Biochemist: The target is the bacterial ribosomal silencing factor RsfS, with this sequence: MTSDELVKKIADLALDKKAKQITILNLKEIIDYADYFILMTGESSLQIKAISDHIEDELAKQGIKAYSKEGYDYLRWVLLDYVDVVVHIFNHETREFYGIERLYADAKMELITEEEL

The starting design is a 93-residue minibinder: MKVSKESFRDFVRGANEALAQIPEVAEEKGLDLDDVDLDRLESLAAEKFLEKLGYKPNDSPKDYFEDFAELAIYDGDGYEAIEEAVEEVKEEQ

Folding the sequences together gives this model.
Amino acid sequence: MTSDELVKKIADLALDKKAKQITILNLKEIIDYADYFILMTGESSLQIKAISDHIEDELAKQGIKAYSKEGYDYLRWVLLDYVDVVVHIFNHETREFYGIERLYADAKMELITEEEL
Amino acid sequence: MKVSKESFRDFVRGANEALAQIPEVAEEKGLDLDDVDLDRLESLAAEKFLEKLGYKPNDSPKDYFEDFAELAIYDGDGYEAIEEAVEEVKEEQ
């Protein structure tokens, strides 16, 4: 599965669990360790856990496993590293405070919404 | 700006530490979380964590991350940030 296909699959899986503000940052010409970041917001720790578990469980069915995972024990900022695609699942306050999308303001940004199916 | 993936993962771990132990630290310090604005306490803990890493108050997030690849992030930096945030809120009570 290409990174282009993987990031779109992850976006779809995030929508299955009602993740909000799903944002894809295209980093292919900006950094050398990943092609995409995909950012999303969960409205509670339980939802962040559900989003994270759903992404991992569904990708594992296709033989795709995260290289590493951070923050899962605390559910405020979960990072799933799929090598070419890095998933960031935040609560709202943590996302606003750190503002990592501003770090990559030069990246092409795609907003994913349910209405654009 | 260039950031190593390992430094980014270490930062995410530290940021989570700065938030996740708030109930334990509040209990230890005698702060009743029912009496506080938890969102503010979480933001203050994150600010203290950034200060331990050498970032100044009122820096923008972009300014924080320009030197990110040179960060040294140690176990316990998040915990110490929580302690400082809880004490500050407690003194405001």
């Amino acid at each position: 599965m290409t990174s282009d296909e993987l990031v779109k699959k992850i976006a779809d899986l995030a929508l299955d669990k009602k993740a909000k503000q799903i944002t894809i940052l295209n980093l292919k010409e900006i950094i050398d360790y990943a092609d995409y970041f995909i950012l999303m917001t969960g409205e509670s720790s339980l939802q962040i856990k559900a989003i994270s578990d759903h992404i991992e469980d569904e990708l594992a069915k296709q033989g795709i496993k995260a290289y590493s995972k951070e923050g899962y024990d605390y559910l405020r900022w979960v990072l799933l590293d799929y090598v070419d695609v890095v998933v960031h699942i935040f609560n709202h306050e943590t996302r606003e405070f750190y503002g990592i999308e501003r770090l990559y303001a030069d990246a092409k940004m795609e907003l994913i919404t349910e209405e654009e199916l | 700006m260039k950031v190593s993936k390992e430094s980014f993962r270490d930062f995410v771990r530290g940021a989570n530490e700065a938030l996740a132990q708030i109930p334990e630290v509040a209990e230890e310090k005698g702060l009743d979380l029912d009496d506080v604005d938890l969102d503010r306490l979480e933001s203050l803990a994150a600010e203290k964590f950034l200060e331990k890493l050498g970032y100044k108050p009122n820096d923008s997030p972009k300014d924080y991350f320009e030197d990110f690849a040179e960060l040294a992030i140690y176990d316990g930096d998040g915990y110490e940030a929580i302690e400082e945030a809880v004490e500050e809120v407690k003194e405001e009570q």

Which part of RsfS are we looking at?

Structural biologist: A surface mixing aromatic and charged side chains. It includes the target's strand residues Phe37, Glu70, Trp77 and Asp81, loop residues Tyr33, Tyr74, Arg76 and Tyr104, and helical residues Phe97, Tyr98 and Leu103. All structures and binding effects here come from computer predictions, not measurements. Mutations are always in the binder, and each variant is built on and compared with the reference, the best design so far. Initially that is the starting design, which the prediction cannot place reliably on RsfS.

Biochemist: What does Phe68→Tyr in helix 3 do?

Structural biologist: Predicted binding is about the same. The ring gains a hydroxyl, but the binder still has no dependable placement, so the reference stays.

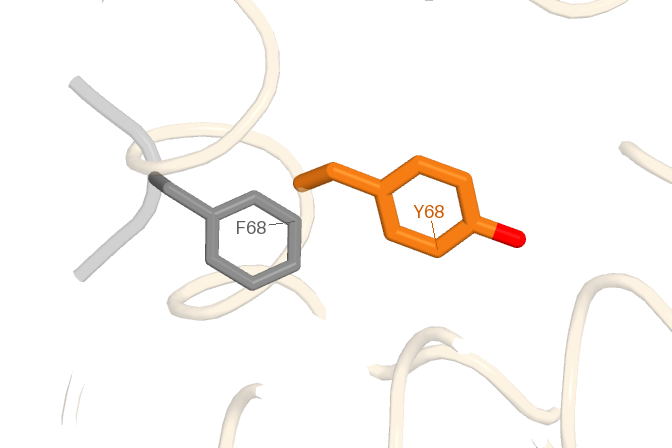
Phe68→Tyr, with the old binder overlaid on the new pose and no target residue near enough to draw; close-ups show old side chains in gray, new ones in orange and target residues in blue. Only one of the repeated predictions is pictured each time, with dashes for its possible hydrogen bonds; the text counts only contacts that most of the models share.

Biochemist: And Phe68→Tyr together with Leu38→Glu in helix 2 and Pro61→Gly in helix 3?

Structural biologist: That gives a predicted loss, and we drop it. Glutamate puts charge in place of a hydrophobic group and glycine loosens the backbone, but with neither design convincingly docked, contacts cannot explain the result.

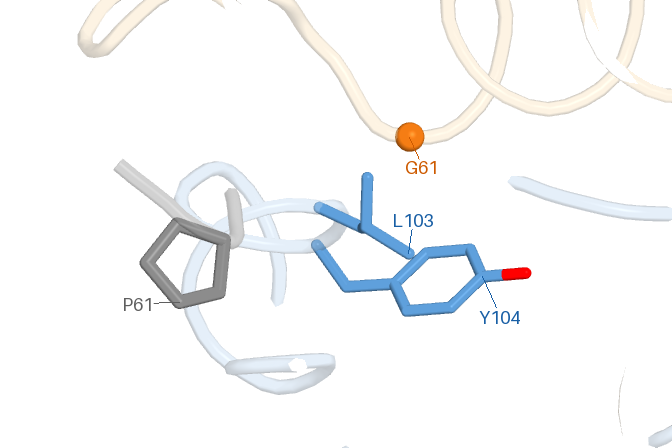
Pro61→Gly near target Leu103 and Tyr104, with the old binder overlaid on the new pose.

Biochemist: How about Arg9→Tyr and Asn16→Gln in helix 1, with Asp39→Ser in helix 2?

Structural biologist: Predicted binding hardly moves. Two charges go and an amide side chain lengthens, yet the binder's position remains uncertain. The reference stands.

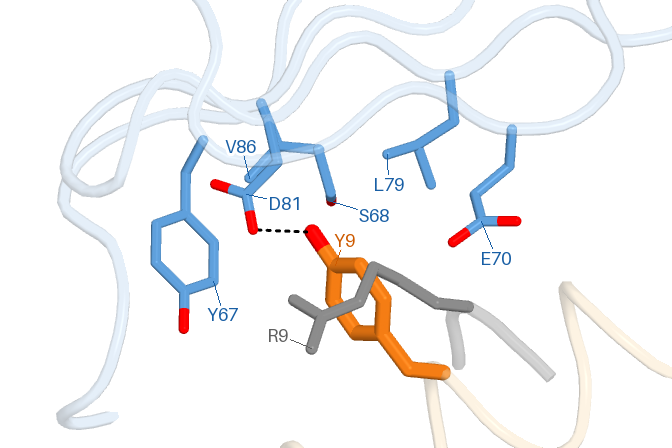
Arg9→Tyr with target residues including Ser68, Glu70, Leu79 and Asp81.

Biochemist: What about Phe11→Tyr in helix 1?

Structural biologist: Again, no real predicted change. This added hydroxyl also fails to settle the binder, so we keep the starting design.

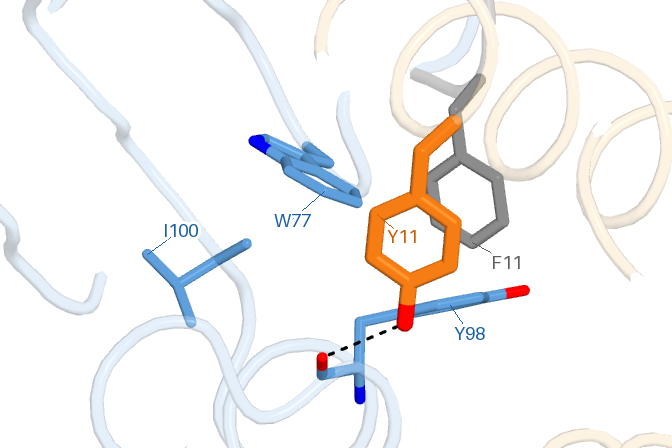
Phe11→Tyr with target Trp77, Tyr98 and Ile100.

Biochemist: What happens with Asn16→Gln in helix 1, plus Glu42→Asp and Phe49→Met in helix 2?

Structural biologist: Predicted binding is stronger, and this becomes the reference. The binder now has a defined position. Its Gln16 hydrogen-bonds to the backbone of target Trp77, and its Asp42 forms a salt bridge with target Arg76, while Met49 makes no consistent contact. Glutamine's extra reach may help, but it did not suffice in the earlier combination, and no mutation can take sole credit.

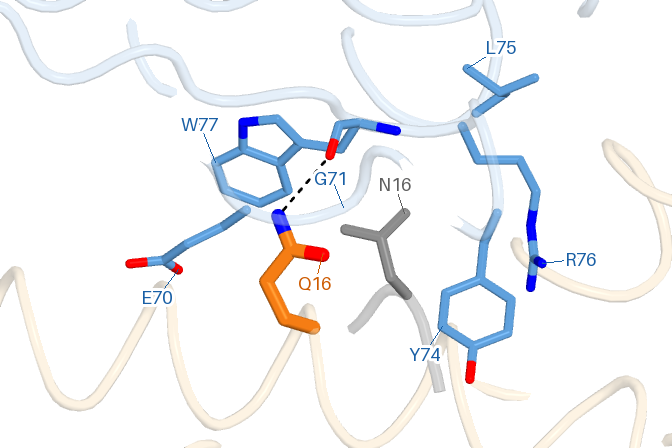
Asn16→Gln with target residues including Gly71, Tyr74, Arg76 and Trp77.

Biochemist: And Lys5→Arg in helix 1, with Leu38→Pro and Ser43→Asp in helix 2?

Structural biologist: A large predicted loss, so we discard it. In the reference, Lys5 lies against target Tyr33, Leu38 against target Arg76, and Ser43 grazes target Glu93. The variant cannot be placed reliably. Proline could distort the helix, and aspartate could repel that glutamate, but these effects are not separated.

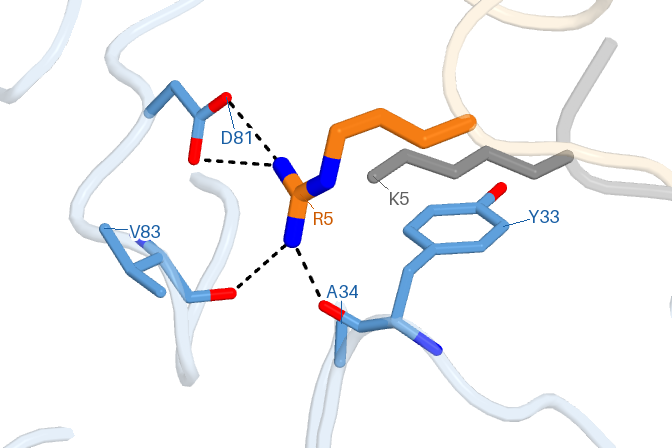
Lys5→Arg with target Tyr33, Ala34, Asp81 and Val83.

Biochemist: What does Glu24→Asp in helix 1 do?

Structural biologist: It is roughly neutral for predicted binding. Glu24 only brushes target Tyr74, and the shorter aspartate has no lasting contact, which suggests a peripheral position. A salt bridge appears between binder Arg9 and target Asp81, but the reference stays.

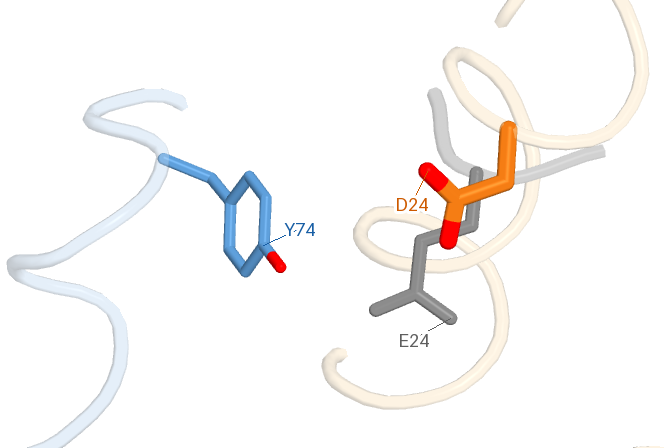
Glu24→Asp beside target Tyr74.

Biochemist: How about Phe8→Met and Ile22→Gln in helix 1, with Glu47→Gln in helix 2?

Structural biologist: Predicted binding is far weaker, and we set it aside. Phe8 rests against target Phe37 and Tyr104, whereas Ile22 and Glu47 only skim target Arg76 and Phe97, respectively. With the mutations, the docking becomes uncertain. Losing a flat ring among aromatic neighbours is a plausible cause, though it is not isolated.

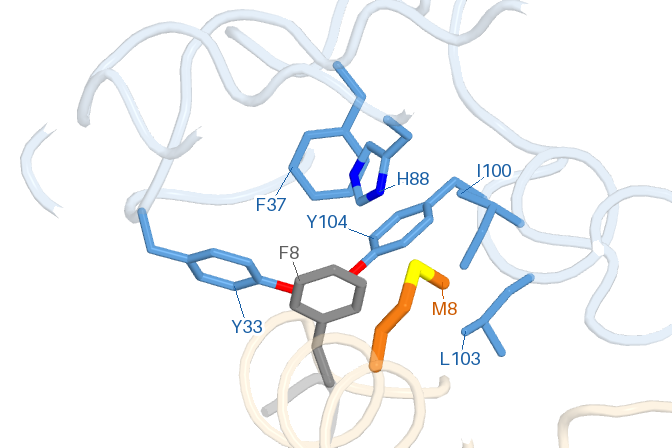
Phe8→Met among target residues including Phe37, His88 and Tyr104, with the variant overlaid on the earlier design's pose.

Biochemist: And Phe65→Met with Phe68→Tyr, both in helix 3?

Structural biologist: Predicted binding stays level. Met65 meets target Leu103 as the phenylalanine does, Tyr68 keeps the contact with target Tyr98 and adds a hydrogen bond to it, and binder Phe8 now reaches target Leu103. An extra hydrogen bond need not pay, since polar groups must give up water to form it. The reference is unchanged.

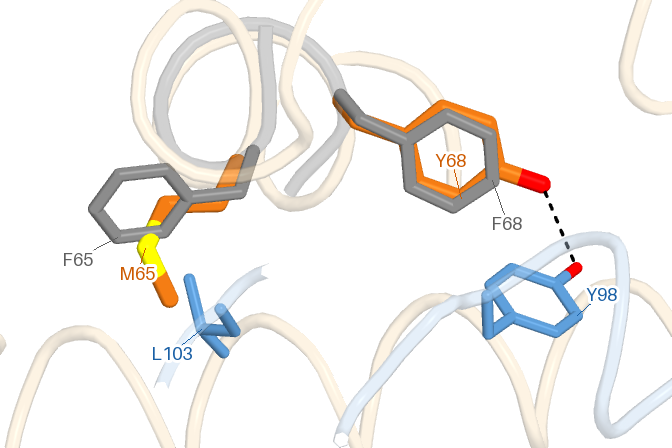
Phe68→Tyr and Phe65→Met with target Tyr98 and Leu103.

Biochemist: What about Ala20→Gly in helix 1 with Tyr64→His in helix 3?

Structural biologist: Predicted binding weakens, so neither is kept. Ala20 sits against target Tyr74, while glycine only grazes it and target Arg76. His64 loses the tyrosine's faint touch on target Phe97. Binder Phe8 and Phe11 gain contacts, but binder Val3 leaves target Tyr104. Glycine may cost both packing surface and helix stability.

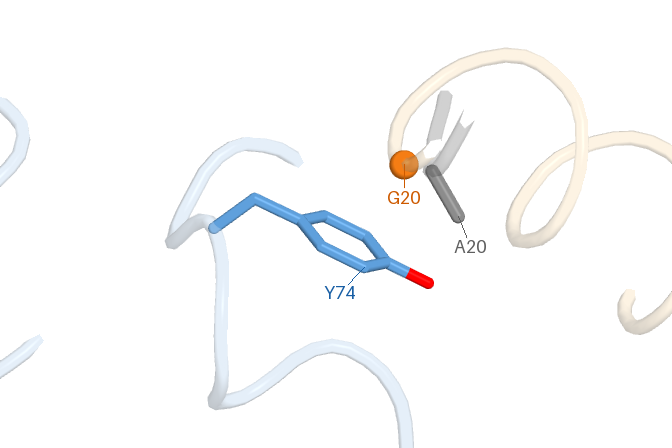
Ala20→Gly beside target Tyr74.

Biochemist: What does Ala46→Phe in helix 2 do?

Structural biologist: It brings a large predicted gain and becomes the reference. Alanine touches only target Phe97, whereas phenylalanine spans target Phe97 and Tyr98. Binder Leu19 also gains target Tyr98, and binder Phe8 and Phe11 gain target Tyr33 and Ile100, respectively, though binder Leu50 loses target Phe97. This single mutation earns the credit, probably by filling space beside those aromatic rings.

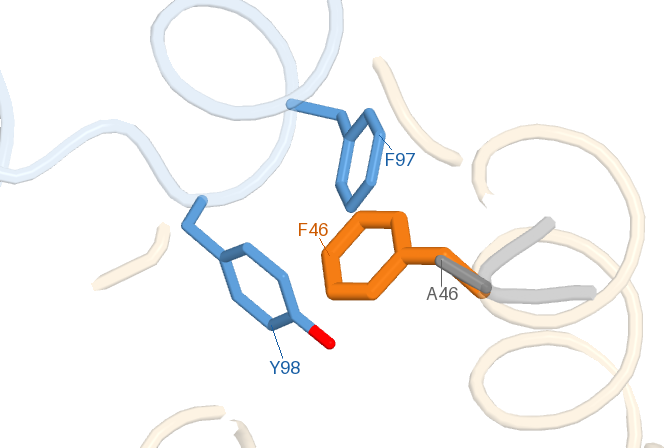
Ala46→Phe with target Phe97 and Tyr98.

Biochemist: And Phe8→Asn with Ala15→Phe, both in helix 1?

Structural biologist: Predicted binding falls sharply, and the reference holds. Phe8 nestles among target Tyr33, Phe37, His88 and Tyr104, and Ala15 fits against target Trp77 and Tyr98. The variant has no trustworthy placement. A small polar amide probably fills the aromatic pocket poorly, while a ring at 15 may be too bulky. Either could be responsible.

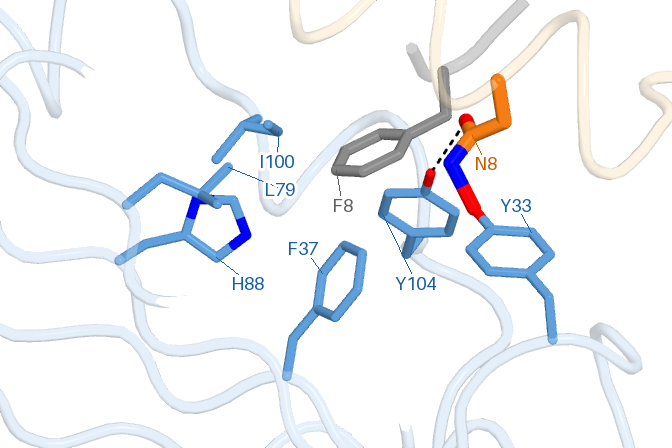
Phe8→Asn among target residues including Tyr33, Phe37, His88 and Tyr104.

Biochemist: How about Gln16→Leu in helix 1, Asp39→Glu in helix 2 and Pro61→Leu in helix 3?

Structural biologist: The predicted loss is large, so we drop them. In the reference, Gln16 bonds to the backbone of target Trp77, Asp39 hydrogen-bonds to target Asn91 beside Glu93, and Pro61 lies against target Arg102 and Leu103. The variant loses its defined position. Leucine's side chain cannot hydrogen-bond at 16, but the other mutations may matter too.

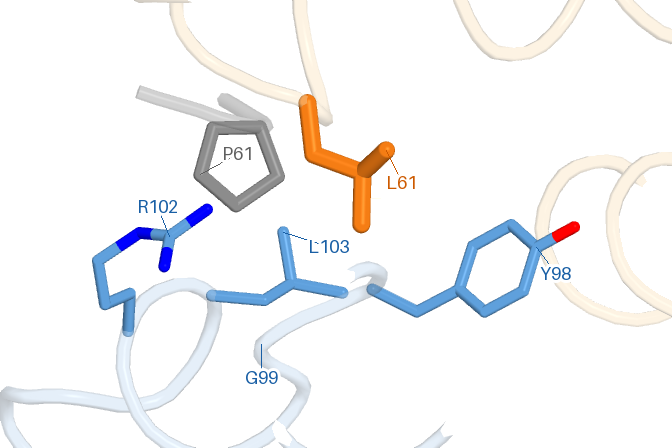
Pro61→Leu with target Tyr98, Gly99, Arg102 and Leu103.

Biochemist: What about Gln16→Asn with Ala18→Val in helix 1?

Structural biologist: Predicted binding is much weaker, and the pair is rejected. The binder is no longer reliably docked. Asparagine keeps the amide but may fall short of target Trp77's backbone. Ala18 just skims target Tyr98, and branched valine could crowd that spot or strain the helix.

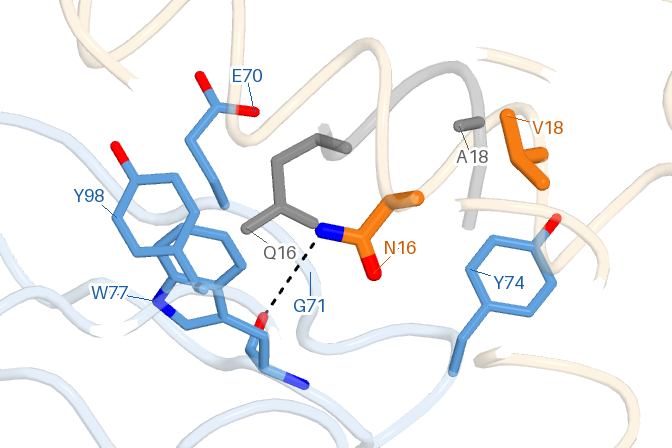
Gln16→Asn and Ala18→Val with target residues including Gly71, Trp77 and Tyr98.

Biochemist: And Lys5→Glu in helix 1 with Tyr64→Phe in helix 3?

Structural biologist: A large predicted loss, so the reference remains. Glu5 still lies against target Tyr33, and Phe64 sits more firmly on target Phe97 while giving up a faint touch on target Arg102. Elsewhere, binder Arg9, Ala15 and Leu50 gain contacts, while binder Asp42, Ser43 and Lys62 lose some. Reversing the charge near the target's acidic groups might hurt, but the contacts do not explain so large a drop.

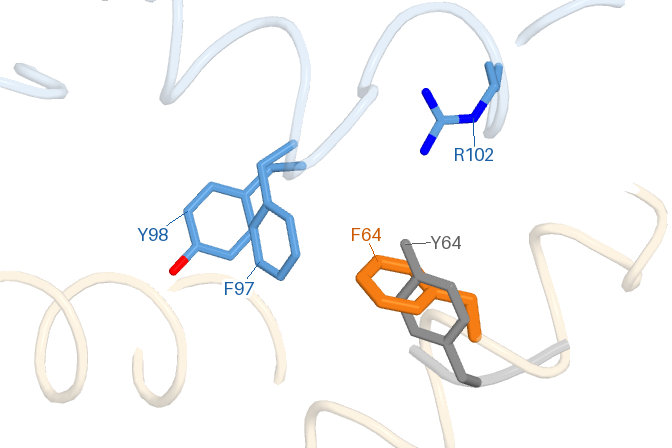
Tyr64→Phe with target Phe97, Tyr98 and Arg102.

Biochemist: What happens with Leu19→Phe and Pro23→Glu in helix 1?

Structural biologist: Predicted binding is far stronger, making this the reference. Phe19 keeps leucine's packing against target Arg76 and Tyr98 and adds target Tyr74, but loses the contact with target Trp77 and a backbone hydrogen bond to target Arg76. Proline only brushes that arginine, whereas Glu23 forms a salt bridge with it and rests against target Tyr74. Binder Arg9 also gains a hydrogen bond to target Ser68, and the contacts of binder Phe8 and Phe11 shift. The broader ring, the charge pairing and proline's removal from a helix may all contribute.

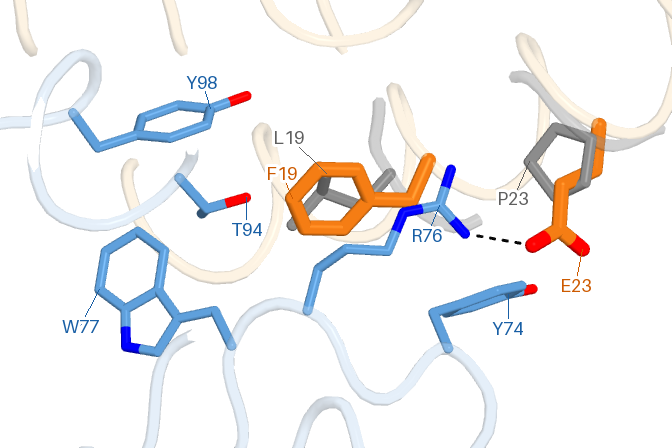
Leu19→Phe and Pro23→Glu with target residues including Tyr74, Arg76 and Tyr98.

Biochemist: And Glu23→Trp in helix 1?

Structural biologist: Predicted binding is weaker, so glutamate stays. Tryptophan makes no sustained target contact, giving up both the salt bridge with target Arg76 and the packing against target Tyr74. This suggests that complementary charge matters more than bulk here.

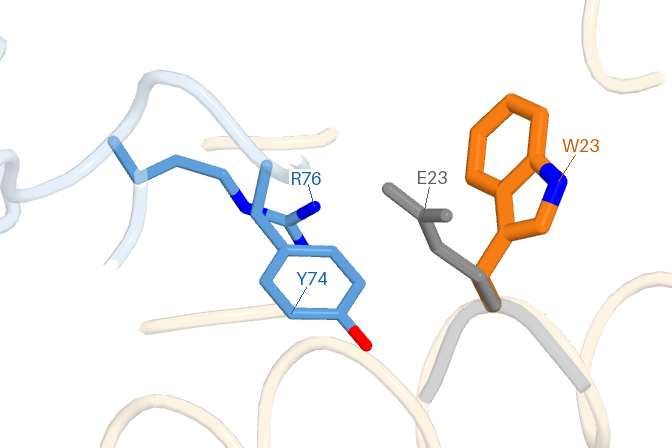
Glu23→Trp with target Tyr74 and Arg76.

Biochemist: Which design comes out best overall?

Structural biologist: The one carrying Asn16→Gln, Leu19→Phe, Pro23→Glu, Glu42→Asp, Ala46→Phe and Phe49→Met. Its interface is modelled with confidence, and its predicted binding is far stronger than the starting design's. Its sequence is: MKVSKESFRDFVRGAQEAFAQIEEVAEEKGLDLDDVDLDRLDSLAFEKMLEKLGYKPNDSPKDYFEDFAELAIYDGDGYEAIEEAVEEVKEEQ

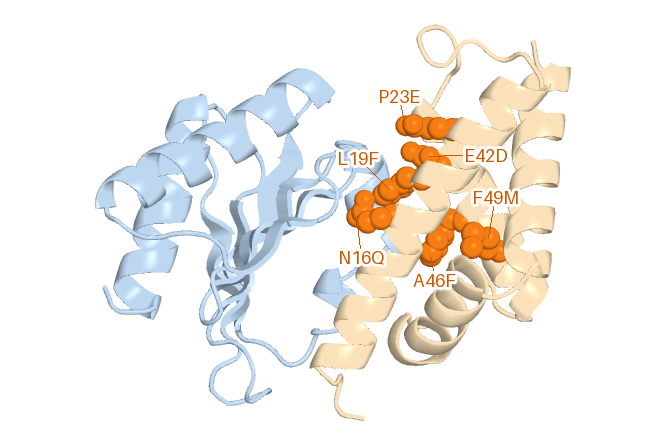
The whole final complex, with the target in pale blue, the binder in pale orange and side chains that differ from the start as orange spheres.

Biochemist: So what does RsfS want from a binder?

Structural biologist: The predictions favor aromatic packing edged by well-placed polar groups. On the binder, that means Phe46 against target Phe97 and Tyr98, Phe8 among target Phe37, His88 and Tyr104, and Phe19 against target Tyr74, Arg76 and Tyr98. Binder Phe11, Val12 and a small Ala15 cover target Trp77, while Pro61 and a hydrophobic residue at 65 meet target Leu103.

For polar contacts, they favor binder Gln16 reaching target Trp77's backbone, acidic residues at binder positions 23 and 42 pairing with target Arg76, and binder Arg9 facing target Glu70 and Asp81. Only positions 46 and 23 have single mutations demonstrating their predicted value.

Avoid tryptophan at 23. On the less certain evidence of combined mutations, also avoid removing the ring at 8, enlarging 15, replacing glutamine at 16, reversing the charge at 5, and introducing glycine or proline into the helices.